# Nanobody substitutions against a DUF2508 family protein

The target is a DUF2508 family protein from Bacillota. Its site is mostly helical, mixing hydrophobic and charged side chains, with an adjoining loop.

Target sequence: MLVFGLSQPKNEKEIERKALLKALRQAEHEMDVALSYFHESTDPEIIDHAIYLMEAAKKKYSYFLKKARQENLFTS

Starting nanobody: QVQLVESGGGLVQVGGSLRLSCVVSGSVSSLGPMGWYRQAPGKRREMVADIARSGVTDYAGSVKGRFTISRDNAKKTSYLQMNNVKPEDTGVYYCRLIGDDFYWGQGTQVTVSS

Structure prediction before any mutation:
Amino acid sequence: MLVFGLSQPKNEKEIERKALLKALRQAEHEMDVALSYFHESTDPEIIDHAIYLMEAAKKKYSYFLKKARQENLFTS
Amino acid sequence: QVQLVESGGGLVQVGGSLRLSCVVSGSVSSLGPMGWYRQAPGKRREMVADIARSGVTDYAGSVKGRFTISRDNAKKTSYLQMNNVKPEDTGVYYCRLIGDDFYWGQGTQVTVSS
Repeated sequence: MLVFGLSQPKNEKEIERKALLKALRQAEHEMDVALSYFHESTDPEIIDHAIYLMEAAKKKYSYFLKKARQENLFTS
Repeated sequence: QVQLVESGGGLVQVGGSLRLSCVVSGSVSSLGPMGWYRQAPGKRREMVADIARSGVTDYAGSVKGRFTISRDNAKKTSYLQMNNVKPEDTGVYYCRLIGDDFYWGQGTQVTVSS
């Protein structure tokens, strides 16, 4: 796991940027998965799981998006 | 090549409304989160609104309740509906896409006049 926020050589900064990009896309994917459960299931236990998955995915997404803003990683 | 093209900017009266659009063109393997940022002269570019592919949204506190972000994934487009605009909303508005990289549009000017 890459350590975000540490001062690093330029090559390691780009690795950190790519890891952040991947983390944001993974969190987005997890939200997509949670939504598919809501749309496709009537099983209360599956829907309950989807509620928790969505909450966790939203927090992960928000955290990494905020981190990218704070570290100006949106620009190369 | 991925390009983001903003449109809909211009002059708007205080209290008025304006709708911005951002169309993604070119080959993108996956259309990820889209967002809108703005920059006033002499200030940092700041987040205005963000929308995940799933439709989950987030807003800067200064625009919450006044601005609405939406997206049409089939058209590869995001929209920013700006209502009850204020002088502090003046600036260049940029759309942002997260895909295999971070992509930005060239910006569209919004000017709020009394």

All structures and binding changes here are a computational model's predictions, not experimental observations. Numbering is sequential along each chain, not by an antibody scheme. Each mutant was built from and compared with the incumbent, the best design so far.

## Pro33Leu

Pro33Leu, in CDR1, was predicted to weaken binding. Proline had rested against target Glu28 and Tyr61. The mutant could not be placed reliably, leaving leucine's contacts unknown.

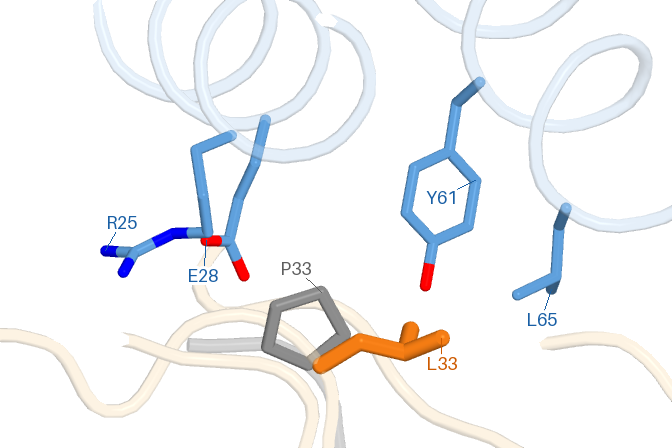
Pro33Leu overlaid on the earlier complex near target Glu28 and Tyr61, with the old side chain gray, the new orange and target residues blue. Each close-up shows one of several predicted models, with close polar atoms joined by dashes; the text follows the consensus of the predictions, so the two can differ.

## Asp50Ile

Asp50Ile, in CDR2, lowered predicted affinity sharply. Aspartate had hydrogen-bonded to target Tyr61 and touched Leu65. Isoleucine's side chain cannot hydrogen-bond, a plausible cause, although the modelled complex was too uncertain to tell.

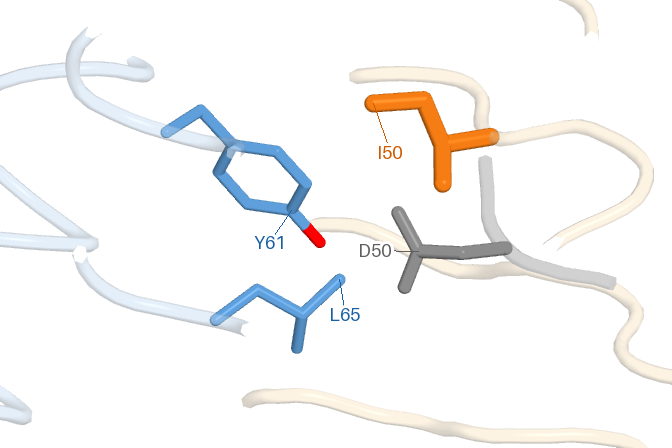
Asp50Ile beside target Tyr61 and Leu65.

## Ser30Tyr

With Ser30Tyr in CDR1, predicted affinity was lower. Serine had hydrogen-bonded to target Arg25. Tyrosine carries its hydroxyl much farther out and may not fit, but no dependable arrangement emerged.

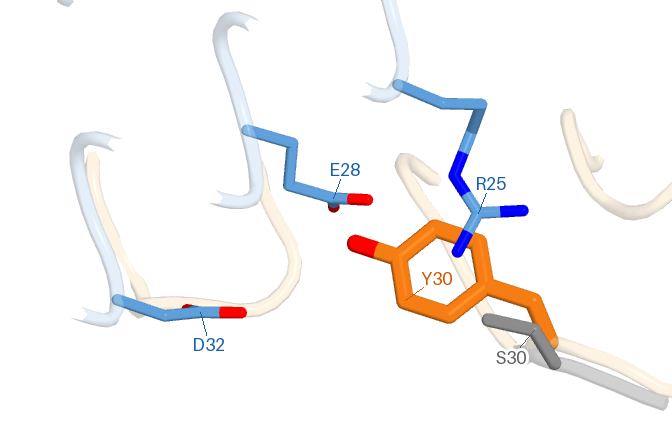
Ser30Tyr overlaid on the earlier complex near target Arg25, Glu28 and Asp32.

## Ile51Trp and Gly99Met

Ile51Trp in CDR2 and Gly99Met in CDR3 were together predicted to weaken binding greatly. Ile51 had only grazed target Tyr61, and Gly99 target Leu21 and Arg25. Both substitutions added bulk, but without a reliable complex neither could be singled out.

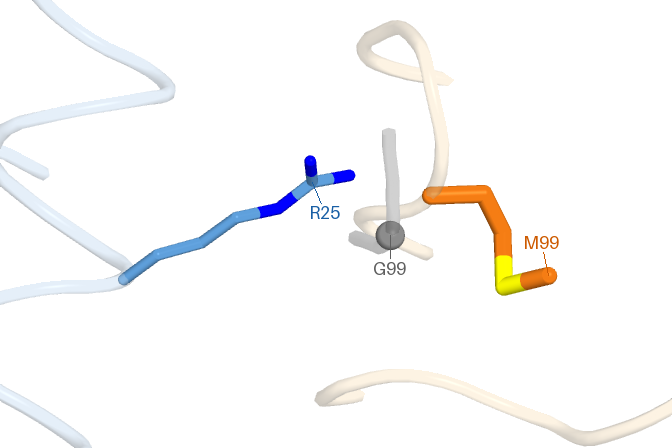
Gly99Met beside target Arg25.

## Val56Phe

Val56Phe, in CDR2, was predicted to strengthen binding and became the incumbent. Phenylalanine kept valine's contacts with target Met31 and Lys58 and also reached Tyr61. The larger ring probably covered more of the nonpolar surface these side chains offer.

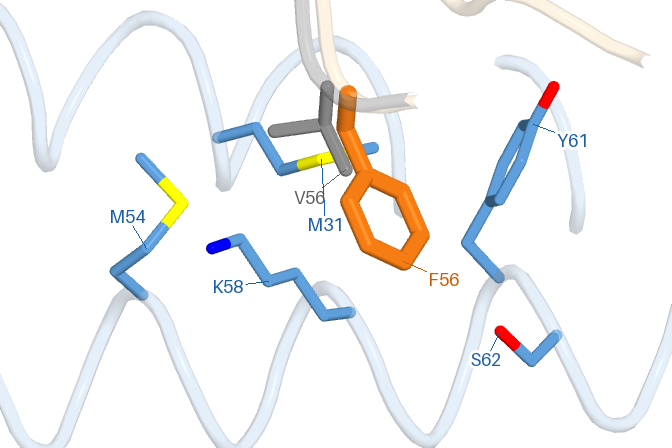
Val56Phe among target Met31, Lys58 and Tyr61.

## Ile51Tyr

Predicted affinity fell steeply with Ile51Tyr in CDR2. Isoleucine had brushed target Tyr61, whereas tyrosine made no consistent target contact. Binder Phe102 gained target Leu24, but framework Tyr37 and Met47 lost target Arg69. Position 51 usually faces into a nanobody's fold, so a large ring may have disturbed the interface indirectly.

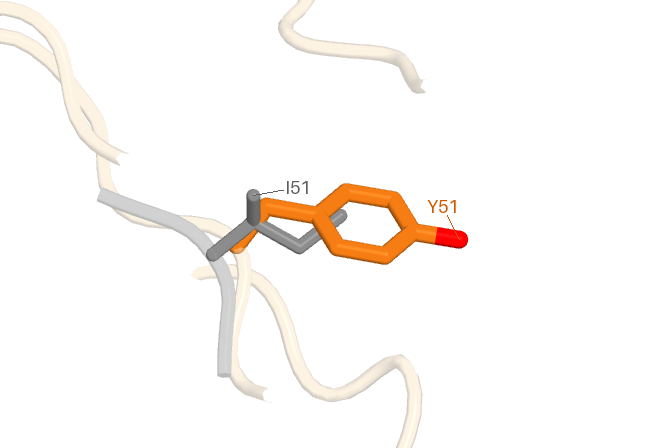
Ile51Tyr, with no target residue near enough to draw.

## Arg53Ser and Ser54Asp

Arg53Ser with Ser54Asp, both in CDR2, left predicted affinity about level, and the incumbent stayed. Arg53 had formed salt bridges with target Glu28 and Asp32, while Ser54 skimmed Met31, Asp32 and Leu35. The mutant docked differently: Ser53 hydrogen-bonded to the target backbone from Leu73 to Thr75, and Asp54 paired with target Arg17. Similar predictions can thus hide different interfaces.

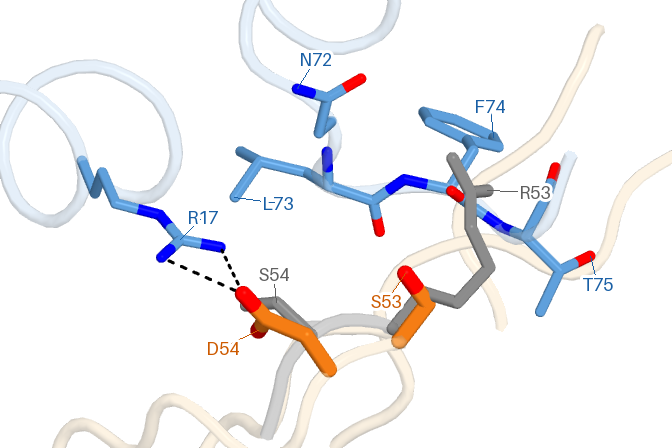
Arg53Ser and Ser54Asp, with the old binder overlaid on the new arrangement, near target Arg17, Leu73, Phe74 and Thr75.

## Val28Ile and Ala52Arg

Val28Ile in CDR1 and Ala52Arg in CDR2 raised predicted affinity, and both were carried forward. Neither residue at 28 touched the target consistently. Arginine, like alanine, lay against target Tyr61, where its long chain could offer more surface. Binder Ile98 and Phe102 gained target Leu24, while Phe56 lost Tyr61. Neither substitution was tested alone, so the credit is shared.

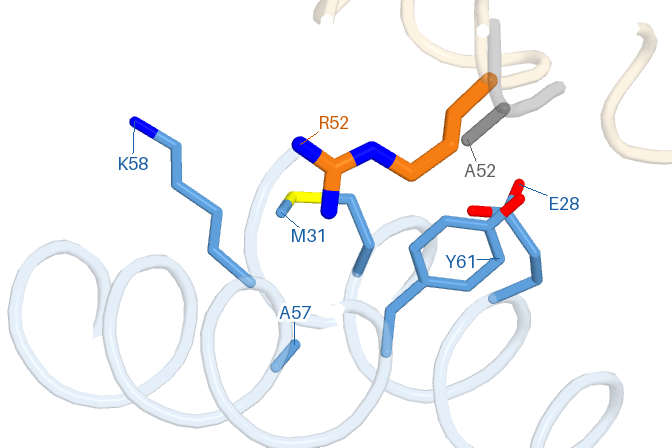
Ala52Arg near target Glu28, Lys58 and Tyr61.

## Arg52Asn and Arg53Ser

The CDR2 pair Arg52Asn and Arg53Ser was predicted to weaken binding substantially. Asn52 kept target Tyr61 and added Glu28. Ser53 hydrogen-bonded to Glu28 but gave up arginine's salt bridge with target Asp32, which binder Ser54 now hydrogen-bonded instead. Binder Ile98 also lost target Leu24. Neutral hydrogen bonds may have been a poor substitute for positive charge beside this acidic patch.

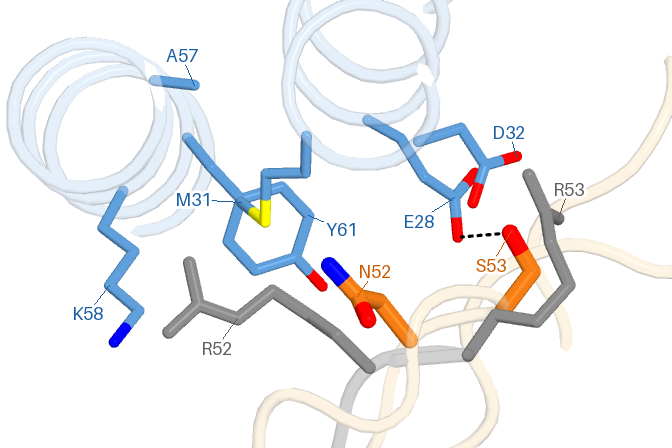
Arg52Asn and Arg53Ser near target Glu28, Asp32 and Tyr61.

## Ser30Arg and Phe102Gly

Combining Ser30Arg in CDR1 with Phe102Gly in CDR3 gave much lower predicted affinity. Ser30 had only a marginal contact with target Arg25, but Phe102 had nestled among Arg17, Leu20, Leu21, Leu24 and Phe74. The mutant's placement was uncertain. Emptying that largely hydrophobic pocket, or bringing like charges together at Arg25, could each have contributed.

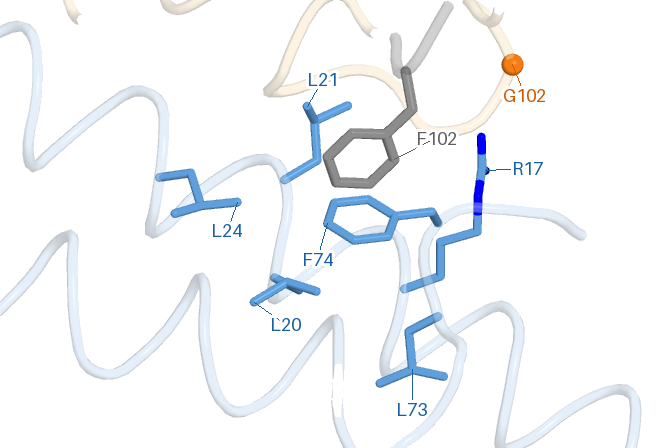
Phe102Gly overlaid on the earlier complex near target Leu20, Leu21, Leu24 and Phe74.

## Pro33Leu

Pro33Leu in CDR1, applied to the current incumbent, was predicted to weaken binding severely. Proline had still been touching target Glu28 and Tyr61, and leucine again yielded no trustworthy complex to explain the loss.

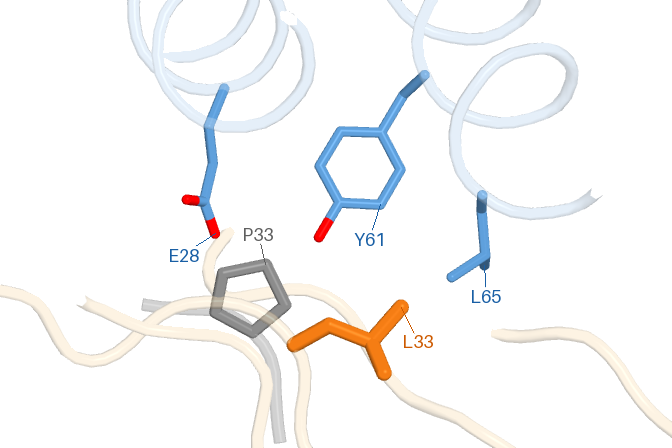
Pro33Leu beside target Glu28, Tyr61 and Leu65.

## Phe102Trp

Predicted affinity was lower for Phe102Trp in CDR3. Tryptophan kept target Arg17, Leu21 and Leu24 and reached Ala68, but lost Leu20 and Phe74. Binder Arg96 lost Phe74 too. The larger ring apparently fitted the pocket less well.

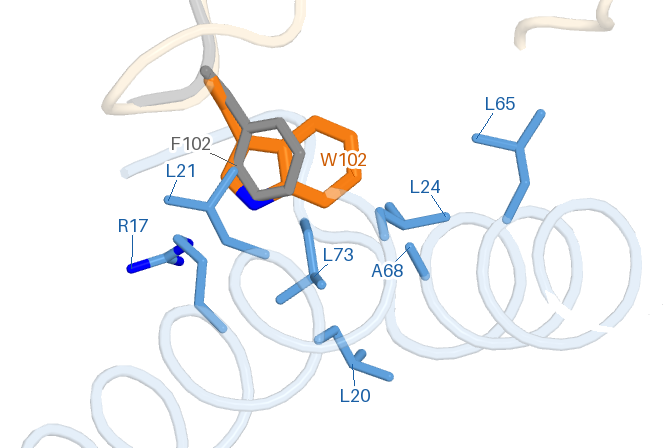
Phe102Trp among target Arg17, Leu21, Leu24 and Ala68.

## Ile98Val

Ile98Val, in CDR3, was predicted to weaken binding. Isoleucine had leaned on target Leu24, while valine, a carbon shorter, merely brushed Leu21 and Arg25. A hydrogen bond gained between framework Trp104 and the backbone of target Phe74 seemingly did not compensate.

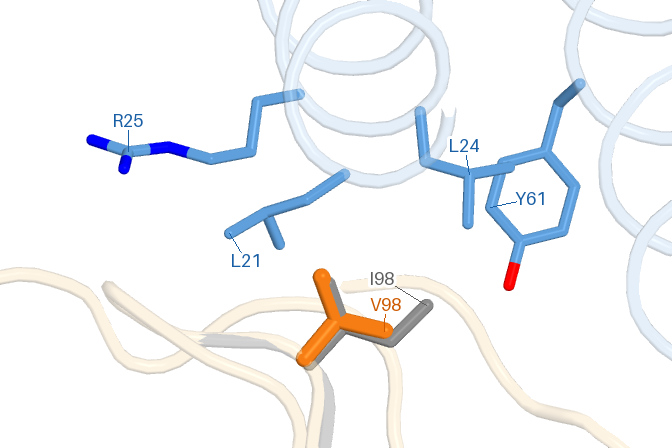
Ile98Val near target Leu21, Leu24 and Arg25.

## Pro33Ser and Arg52Phe

Pro33Ser in CDR1 with Arg52Phe in CDR2 cut predicted affinity heavily. Ser33 hydrogen-bonded to target Glu28 and Tyr61, both formerly touched by proline, and Phe52 spread from Tyr61 to Met31 and Lys58. However, binder Asp50 lost its hydrogen bond to Tyr61, Tyr37 lost target Phe74, and Met47 lost target Arg69. These losses may have outweighed the local gains.

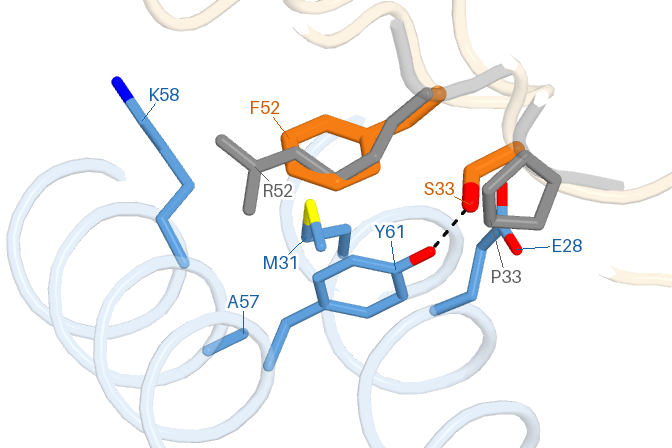
Pro33Ser and Arg52Phe near target Glu28, Met31, Lys58 and Tyr61.

## Phe102Pro

Phe102Pro, in CDR3, was predicted to weaken binding drastically. Of the target pocket that phenylalanine had filled, proline touched only Leu21. Binder Arg96 lost target Phe74, though Ile98 picked it up. Proline was probably too small, and may also have constrained the loop.

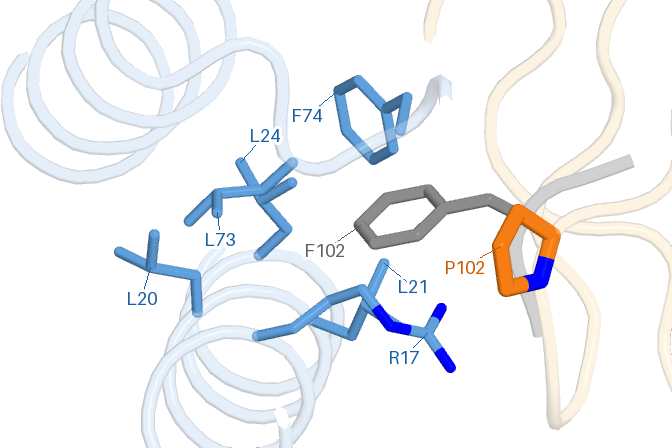
Phe102Pro near target Leu20, Leu21, Leu24 and Phe74.

## Pro33Leu and Ile98Leu

For Pro33Leu in CDR1 plus Ile98Leu in CDR3, predicted affinity was far lower. Pro33 had met target Glu28 and Tyr61, and Ile98 target Leu24, but the new contacts could not be established. Pro33Leu alone had fared similarly, so this said little about Ile98Leu.

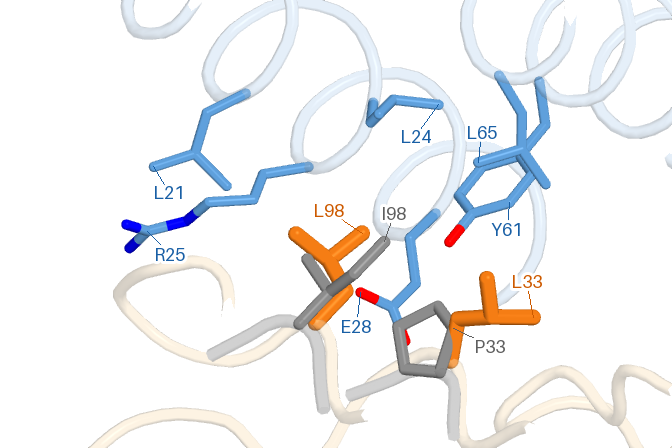
Pro33Leu and Ile98Leu near target Leu24, Glu28 and Tyr61.

## Pro33Leu and Arg96Gln

Pro33Leu in CDR1 plus Arg96Gln in CDR3 was predicted to strengthen binding, and this mutant became the incumbent. Leu33 kept target Tyr61 and exchanged Glu28 for Leu65, while Gln96 largely withdrew from target Phe74. Binder Asp50 left Tyr61 for a salt bridge with target Arg69, which Tyr37 now hydrogen-bonded. Binder Arg52 gained a hydrogen bond to the backbone of target Lys58.

Since Pro33Leu alone had lowered predicted affinity in this same background, Arg96Gln made the difference, though it was never tested by itself. Removing arginine may have made room for leucine or freed Asp50 to pair with Arg69.

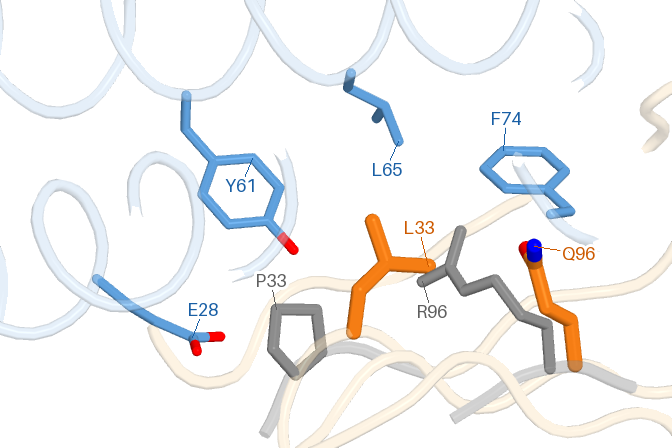
Pro33Leu and Arg96Gln near target Tyr61, Leu65 and Phe74.

## The final design

The best design carried Val28Ile, Pro33Leu, Ala52Arg, Val56Phe and Arg96Gln. Its predicted affinity was far higher than at the start, and its interface was modelled with moderate confidence.

Final nanobody: QVQLVESGGGLVQVGGSLRLSCVVSGSISSLGLMGWYRQAPGKRREMVADIRRSGFTDYAGSVKGRFTISRDNAKKTSYLQMNNVKPEDTGVYYCQLIGDDFYWGQGTQVTVSS

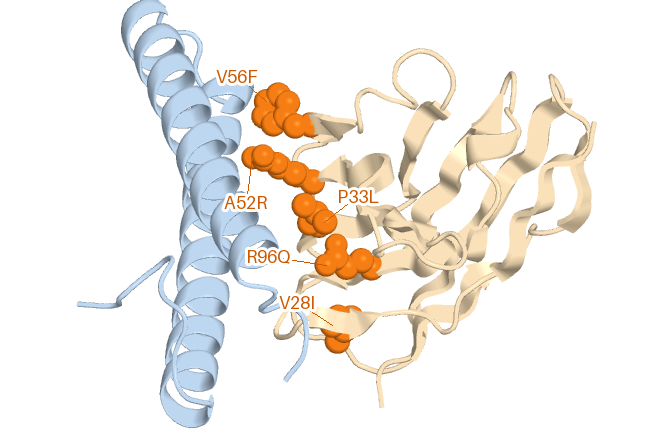
The whole final complex, with the target pale blue, the binder pale orange and substituted side chains as orange spheres.

## What this target wants from a binder

The predictions favored two hydrophobic anchors: phenylalanine at binder position 102, among target Leu21, Leu24 and Phe74, and phenylalanine at 56, against target Met31 and Lys58. Isoleucine was preferred to valine at 98.

Complementary charges surrounded these anchors in the final model. Binder Arg53 paired with target Glu28 and Asp32, Asp50 with target Arg69, and Asp101 with target Arg17, although Asp101 was never varied. Binder Arg52 and Leu33 shared target Tyr61, with leucine favored only alongside Gln96.

The predictions argued against shrinking or enlarging Phe102, placing large aromatics at 30 or 51, replacing Asp50 with isoleucine, and removing both CDR2 arginines together.